# Fitting a nanobody to a VapC toxin

How does a binder grip a surface where hydrocarbon side chains, exposed backbone and charged groups lie close together? Covering nonpolar patches is generally favorable, but a polar group that loses its water needs a new partner. This mostly helical site, on a type II toxin-antitoxin system VapC family toxin from Lichenihabitans, poses both problems at once.

Target sequence: MKAVLIDTHALAWGLYASRRLSNVARTTIGEAENVFVSPASLYEMAHKVRLGKWPEMAPFLPNLIDELVEQGIEMVQLDAKICVLAGSMAWPHRDPFDRLLATTALSHAVPIVSADSIFDGIVSRIW

Starting nanobody: EVQLQASGGGFVQPGGSLRLSCAASGATFNIYLMGWFRQAPGKEREFVSAIRADSGGRHYYADSVKGRFTISRDNSKNTVYLQMNSLRAEDTATYYCAWLKKRRYPQPEVYWGQGTQVTVSS

Predicted starting complex, target first:
């Protein structure tokens, strides 16, 4: 597998070694030549931590960007075109983070590593 | 391999205090994060508190325990502590310490201690 985009929950589950990260996902990420993460996922994490909805993620936030760089994970650009396309895409799913991730994966022609079957039919999904 | 020994649980009345300890042995270098989780019967394991191993030793708490619980560590003993004050019936659970080493993403596993029971009853 040359490159993959990992979604918000898969990123987090890999950070704190959750058993919710599937074996296929672990193998795919470990063997990929490029592993991409969207800034939208970082915003989602920080937002949920601030609201008290994801306290187990809080210890990882202060150094998250530096840790991702150290691990060779690439933070892809969330440019204006991706944002407009994500907001406009003919897809009934309402979650803005999922729409940004799907558009980002399509823009880079890579599959998404995600437990969420909502991506099926929109972008190639690995789980 | 790292082995974690959790202790200090017991029975206490509401408003009381307990101090939990988690001592690490074995290959204890490259510690990244140490913490406490708890699991009440019929509930999922939930985050309680964590302390980073880097300089500053930043502390993190679930909202339900802020102001009542204090996490600390003693590096000379490879031990992390959880001071639990103003205990409530809702704090009744098995408490597990957890330890994460710096490793390549994705992290392969969290090291877990055996649980120590905390029971808060009138």
């Amino acid at each position: 597998m040359k490159a993959v985009l990992i979604d918000t929950h898969a990123l987090a589950w890999g950070l704190y070694a959750s058993r919710r990260l599937s074996n296929v996902a672990r193998t795919t990420i470990g063997e990929a030549e490029n592993v991409f993460v969207s800034p939208a996922s970082l915003y989602e994490m920080a937002h949920k931590v601030r609201l008290g909805k994801w306290p187990e993620m809080a210890p990882f936030l202060p150094n998250l960007i530096d840790e991702l760089v150290e691990q060779g994970i690439e933070m892809v650009q969330l440019d204006a075109k991706i944002c407009v396309l994500a907001g406009s895409m003919a897809w009934p799913h309402r979650d803005p983070f999922d729409r940004l991730l799907a558009t980002t994966a399509l823009s880079h022609a890579v599959p998404i590593v995600s437990a969420d079957s909502i991506f099926d039919g929109i972008v190639s999904r690995i789980w | 391999e790292v082995q974690l020994q959790a202790s200090g649980g017991g029975f206490v009345q509401p408003g009381g205090s307990l101090r939990l300890s988690c001592a690490a042995s074995g290959a204890t270098f490259n510690i990244y994060l140490m913490g406490w989780f708890r699991q009440a019967p019929g509930k999922e394991r939930e985050f309680v508190s964590a302390i980073r191993a880097d300089s500053g030793g930043r502390h993190y708490y679930a909202d339900s325990v802020k102001g009542r619980f204090t996490i600390s560590r003693d590096n000379s003993k490879n031990t992390v502590y959880l001071q639990m004050n103003s205990l409530r019936a809702e704090d009744t659970a098995t408490y597990y310490c957890a330890w994460l080493k710096k490793r390549r993403y994705p992290q392969p596993e969290v090291y877990w201690g055996q649980g120590t029971q905390v029971t808060v009853s009138s």

Every structure and binding outcome here is a computational prediction, not a measurement. Residues are numbered sequentially along each chain, not by an antibody scheme. Mutations are always in the nanobody, and each variant is built on and compared with the baseline, the best design so far.

## Arg52→Phe and Pro106→His

Q: Arg52 in CDR2 hydrogen-bonds to the target's Asn63 and Pro59 backbone, while Pro106 in CDR3 rests against target Gly14, Leu21 and Ile29. What happens with Phe at 52 and His at 106?

A: Predicted binding is far weaker, and the starting design stays. No reliable pose emerges. Phenylalanine cannot make arginine's side-chain hydrogen bonds, and histidine may fit poorly in proline's place, but the effects cannot be separated.

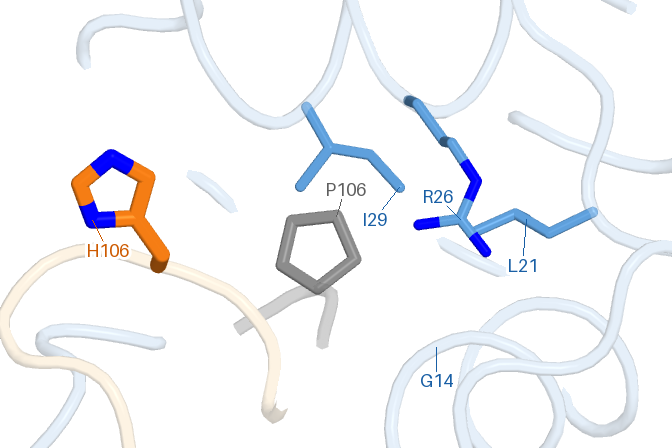
Pro106→His laid onto the earlier pose near target Gly14, Leu21, Arg26 and Ile29, with the old side chain gray, the new one orange and target residues blue. Throughout, dashed lines are the polar contacts of just the one model drawn; the description keeps to bonds found in a majority of the models.

## Phe29→Ser

Q: Phe29 in CDR1 has no consistent contact with the target. Does a serine there matter?

A: Yes, predicted binding is stronger, and Ser29 enters the baseline. Serine makes no lasting contact either, but CDR3 shifts. The Pro106 backbone gains a hydrogen bond to target Arg26, Pro108 settles against target Gly14 and Ala17, and Gln107 lets go of target Gly14, Leu15 and Ala17. The effect appears indirect, and the contacts do not reveal its cause.

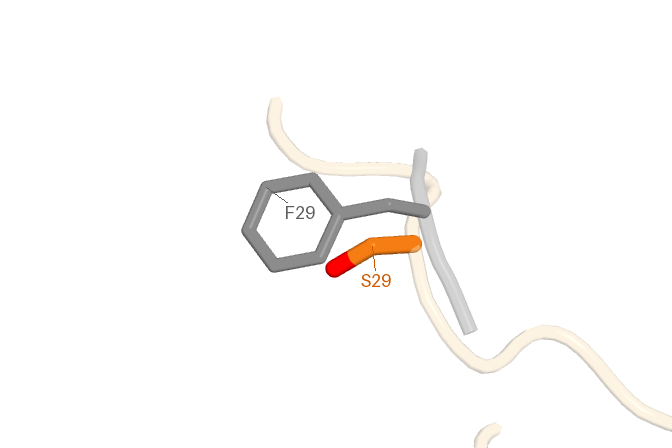
Phe29→Ser, with no target residue close enough to draw.

## Tyr32→Trp and Tyr105→Phe

Q: Tyr32 in CDR1 leans on target Phe60. Tyr105 in CDR3 sits among target Ile6, Leu11, Gly14, Leu15, Ile29, Gln71 and Ile73, hydrogen-bonding to the Ala10 and Leu11 backbone. How do Trp32 and Phe105 fare together?

A: The pair scores far below the baseline and is dropped. The complex cannot be modelled with confidence. One mutation adds bulk and the other removes a hydroxyl, and this variant cannot assign the loss to either.

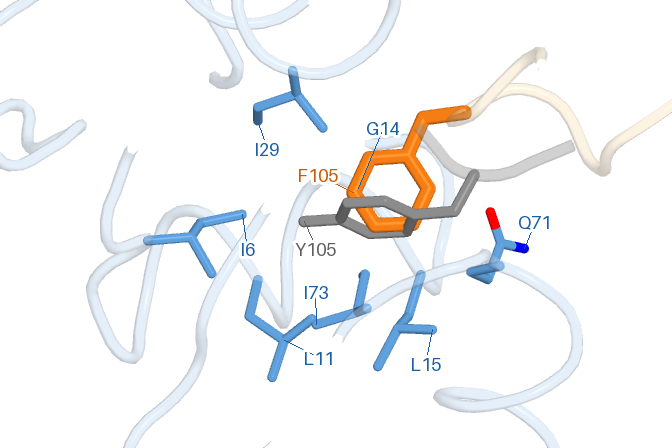
Tyr105→Phe among target Ile6, Leu11, Leu15, Ile29 and Ile73.

## Pro108→Asn

Q: Pro108 in CDR3 lies against target Gly14 and Ala17. What does asparagine do here?

A: It gives a far better predicted binder and is carried forward. Asn108 hydrogen-bonds to the backbone of target Leu15. A compact polar residue probably suits this exposed backbone, and removing proline's ring may also let the loop relax.

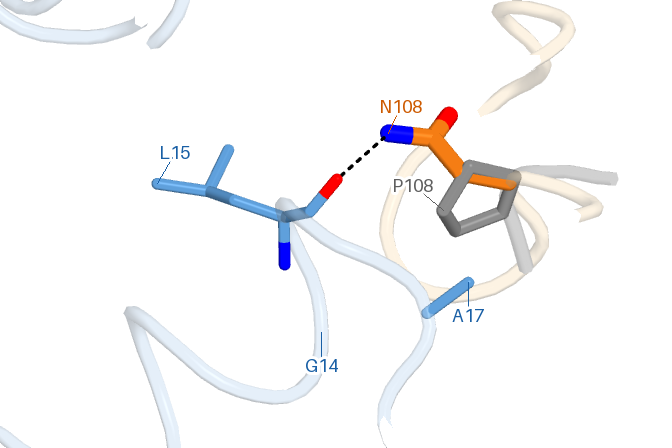
Pro108→Asn beside target Gly14, Leu15 and Ala17.

## Tyr105→Leu

Q: Tyr105 fills a largely nonpolar pocket, reaching target Ile6, Leu11, Ile29 and Ile73. What if it becomes leucine?

A: Predicted binding is weaker, so tyrosine stays. Leu105 keeps target Gly14, Leu15 and Gln71 but loses those other partners and the hydrogen bonds to target Ala10 and Leu11. Neighboring Arg104 gains a hydrogen bond to the target's Gln71 backbone. Leucine is probably too short to fill the pocket as a ring does.

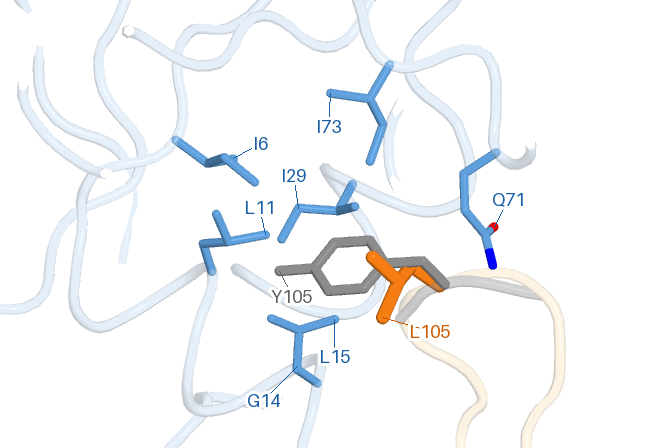
Tyr105→Leu among target Ile6, Leu11, Gly14, Leu15 and Gln71.

## Gln107→Phe

Q: Gln107 in CDR3 now only grazes target Arg26. Does phenylalanine change things?

A: The variant scores about level with the baseline and is not kept. Phe107 lies against target Arg26 and Gly30, but this contact is probably too peripheral to add much.

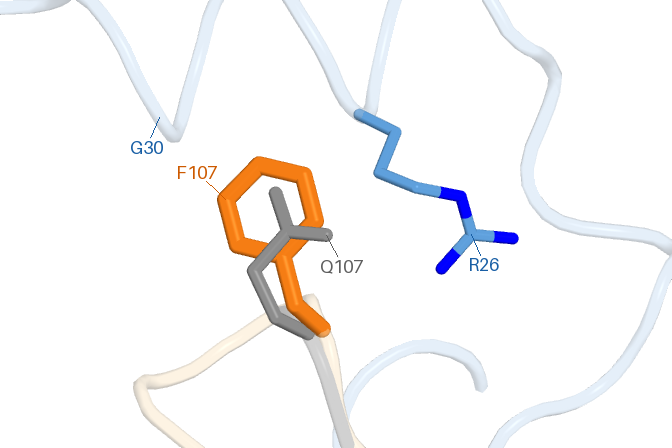
Gln107→Phe beside target Arg26 and Gly30.

## Pro106→Arg and Glu109→Gln

Q: Pro106 nestles against target Arg26 and Ile29, with a backbone hydrogen bond to Arg26. Glu109, also in CDR3, skims target Ala17. What follows from Arg106 with Gln109?

A: This is a much poorer predicted binder, and both mutations are discarded. Arg106 hydrogen-bonds to the backbone of target Ile29, Ala32, Gln71 and Gly72, while Gln109 still skims Ala17. Meanwhile Tyr105 loses target Ile6 and its hydrogen bonds to Ala10 and Leu11. The long arginine may unseat its neighbor, although neither mutation is tested alone.

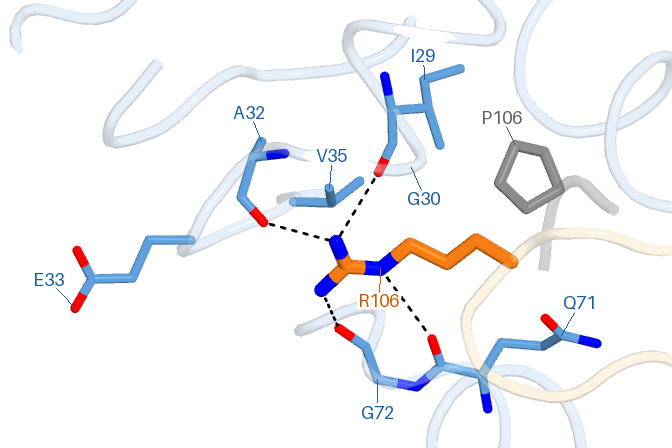
Pro106→Arg near target Ile29, Ala32, Val35, Gln71 and Gly72.

## Asn108→Leu

Q: Asn108 hydrogen-bonds to the target's Leu15 backbone. How does leucine, similar in size but nonpolar, compare?

A: It scores far below the baseline, which keeps asparagine. The prediction yields no dependable pose. Leucine plausibly crowds the target's backbone while offering it no polar partner.

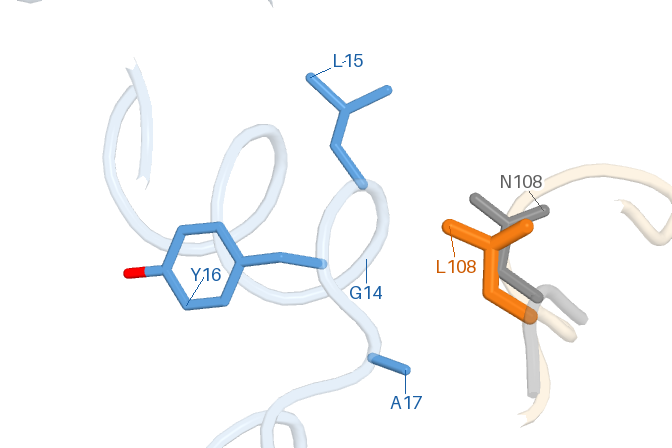
Asn108→Leu beside target Gly14, Leu15, Tyr16 and Ala17.

## Pro106→Asp

Q: Pro106 touches target Ile29 and the positively charged Arg26. What does an aspartate bring?

A: Predicted binding is far weaker, and proline remains. The nanobody's placement becomes uncertain. With this mutation isolated, the likely lesson is that proline's compact, nonpolar ring both shapes the loop and suits Ile29, consistent with the His106 and Arg106 variants.

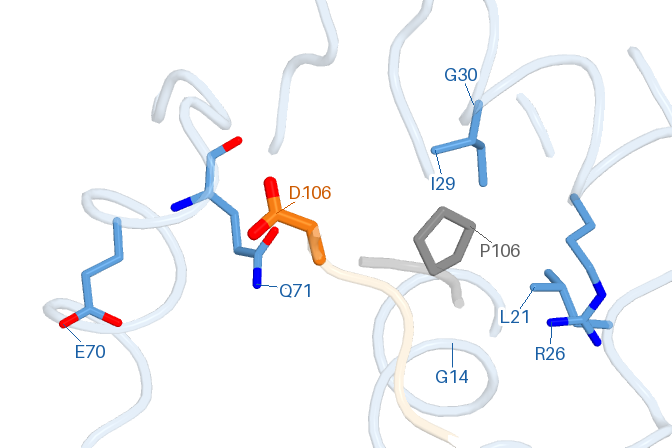
Pro106→Asp laid onto the earlier pose near target Leu21, Arg26 and Ile29.

## Glu109→Met

Q: Glu109 makes only glancing contact with target Ala17. What happens when methionine replaces its charge?

A: Predicted binding is essentially unchanged, and Glu109 stays. Met109 touches Ala17 just as lightly, suggesting that this side chain contributes little to the interface.

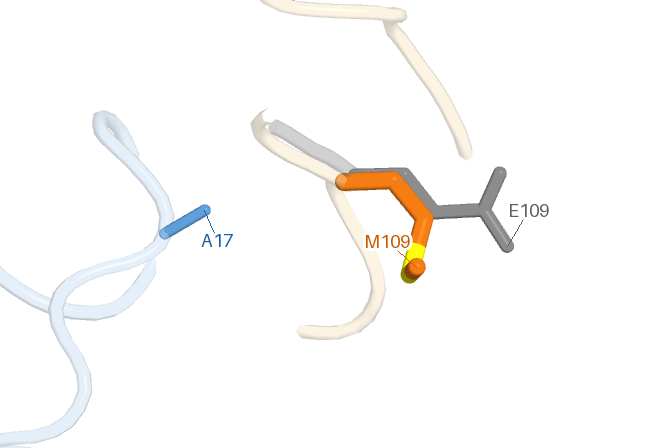
Glu109→Met near target Ala17.

## Leu100→Glu

Q: Leu100 in CDR3 sits against the rings of target Tyr16 and Phe60. How does glutamate fare there?

A: The variant is a far poorer predicted binder and is set aside. Glu100 touches the same residues, so the difference probably lies in chemistry: a carboxylate gives up water against these rings without gaining a compensating charge.

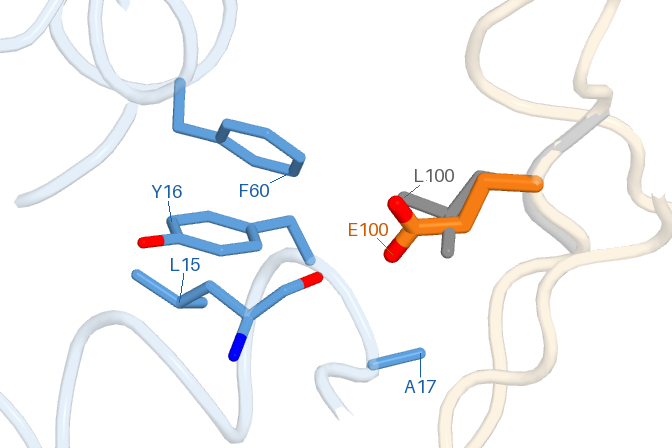
Leu100→Glu near target Leu15, Tyr16, Ala17 and Phe60.

## Gln107→Asp

Q: Gln107 brushes target Arg26. What does the opposite charge of an aspartate do?

A: It scores much like the baseline, so glutamine is retained. Asp107 does form a salt bridge with Arg26. At an exposed edge, competition from water may cancel most of the benefit.

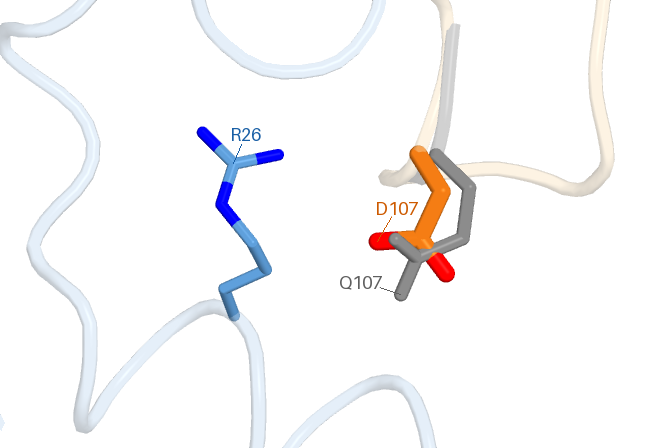
Gln107→Asp beside target Arg26.

## Arg58→Leu and Asn108→Ser

Q: Arg58 in CDR2 rests on target Pro62, and Asn108 bonds to the target's Leu15 backbone. What about Leu58 together with Ser108?

A: Predicted binding is about the same, and the baseline stands. Leu58 hardly reaches Pro62, while Ser108 lightly touches target Gly14, Leu15, Ala17 and Arg26 without the hydrogen bond. Being small and polar may therefore matter more at 108 than that particular bond, though the mutations could offset each other.

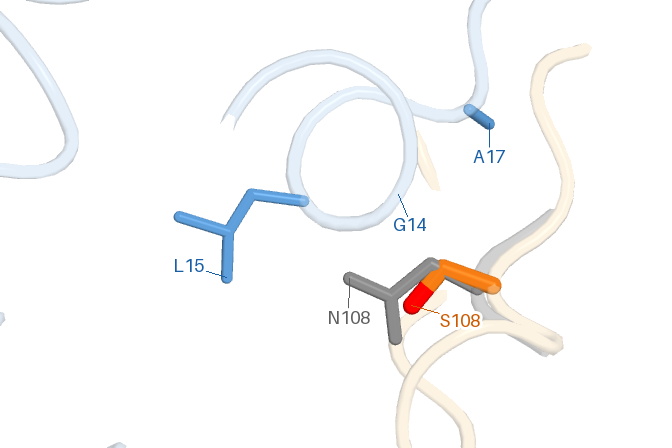
Asn108→Ser beside target Gly14, Leu15 and Ala17.

## Arg104→Trp

Q: Arg104 in CDR3 has only slight contact with target Gln71. What is the effect of tryptophan?

A: The variant falls far below the baseline and is left behind. No trustworthy pose is found. Arginine's slight contact does not explain this, though tryptophan's bulk might disturb the loop, or the positive charge might be missed near target Glu67 and Glu70.

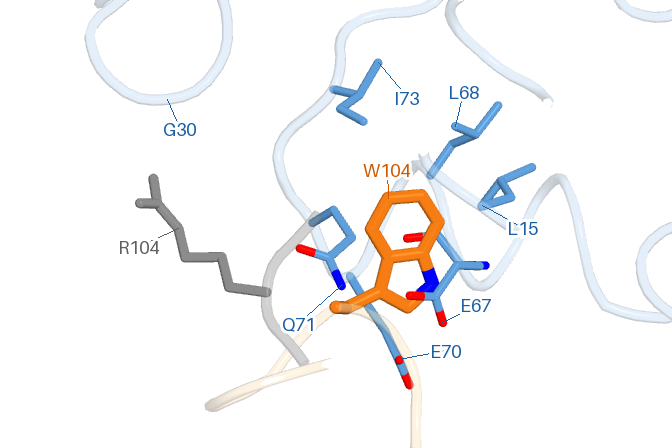
Arg104→Trp laid onto the earlier pose near target Glu67, Glu70 and Gln71.

## Gly56→Pro

Q: Gly56 in CDR2 makes no regular contact with the target. Does a rigid proline alter the result?

A: Predicted binding holds about steady, and glycine stays. Pro56 also stays clear of the target, and the loop apparently accommodates it.

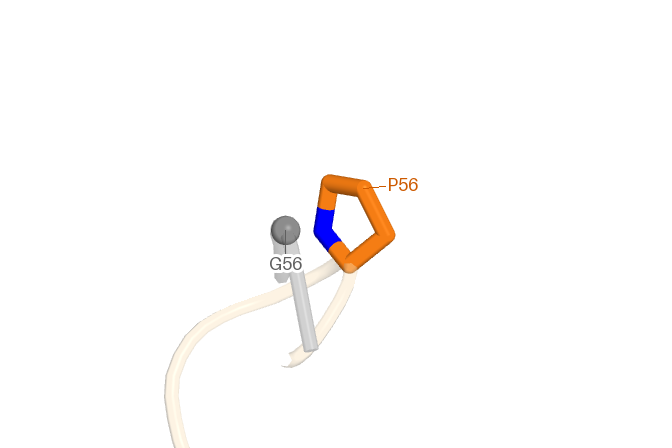
Gly56→Pro, with no target residue near enough to draw.

## Tyr32→Ile and Tyr105→Phe

Q: Tyr32 touches target Phe60, and Tyr105 occupies the pocket, bonding to the backbone of target Ala10 and Leu11. How do Ile32 and Phe105 fare together?

A: They score above the baseline, and both are kept. Ile32 has no persistent target contact. Phe105 loses the hydroxyl's hydrogen bonds but keeps the ring's nonpolar contacts and the backbone bond to target Gln71, so the ring seems to be what matters. Neither mutation can take sole credit. The result casts suspicion on Trp32 in the earlier pairing, although that variant also lacked Asn108.

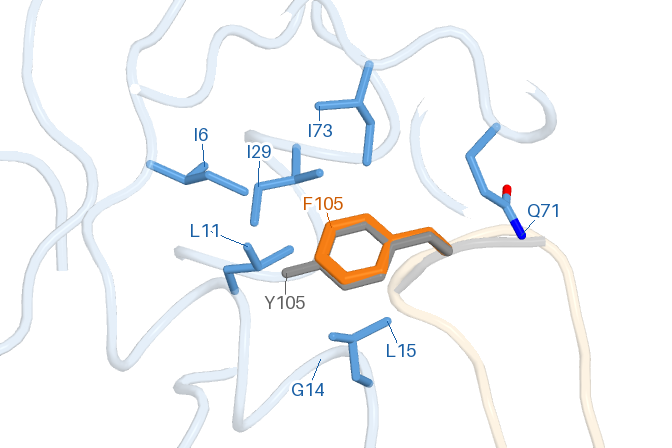
Tyr105→Phe among target Ile6, Leu11, Leu15, Ile29, Gln71 and Ile73.

## What this target wants

The best design overall carries Phe29→Ser, Tyr32→Ile, Tyr105→Phe and Pro108→Asn. It is a far better predicted binder than the start, with a confidently modelled interface.

Final nanobody: EVQLQASGGGFVQPGGSLRLSCAASGATSNIILMGWFRQAPGKEREFVSAIRADSGGRHYYADSVKGRFTISRDNSKNTVYLQMNSLRAEDTATYYCAWLKKRRFPQNEVYWGQGTQVTVSS

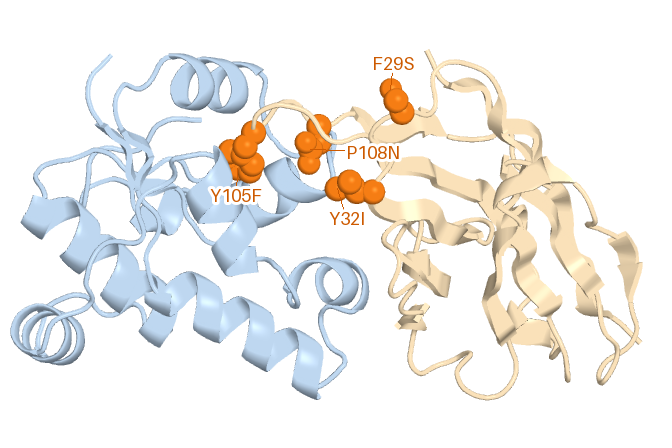
The whole final complex, with the target pale blue, the binder pale orange and side chains that differ from the start as orange spheres.

The predictions favor an interface centered on CDR3. Position 105 wants an aromatic ring in the pocket lined by target Ile6, Leu11, Leu15, Ile29 and Ile73, with the hydroxyl apparently optional. Proline suits 106, a small polar residue suits 108 beside the target's Leu15 backbone, and nonpolar leucine suits 100 against target Tyr16 and Phe60. Away from the interface, serine is preferred to phenylalanine at 29.

The final model also places the nanobody's Leu33, Phe47 and Tyr60 along the target stretch from Pro55 to Phe60. Its Arg52 hydrogen-bonds to target Pro59 and Asn63, and its Lys102 forms salt bridges with target Glu67 and Glu70. None of these positions is tested alone.

The substitutions tried singly at 56, 107 and 109 change little, even when they add contacts. The predictions argue against a negative charge at 100 or 106, tryptophan at 104, and leucine at 105 or 108.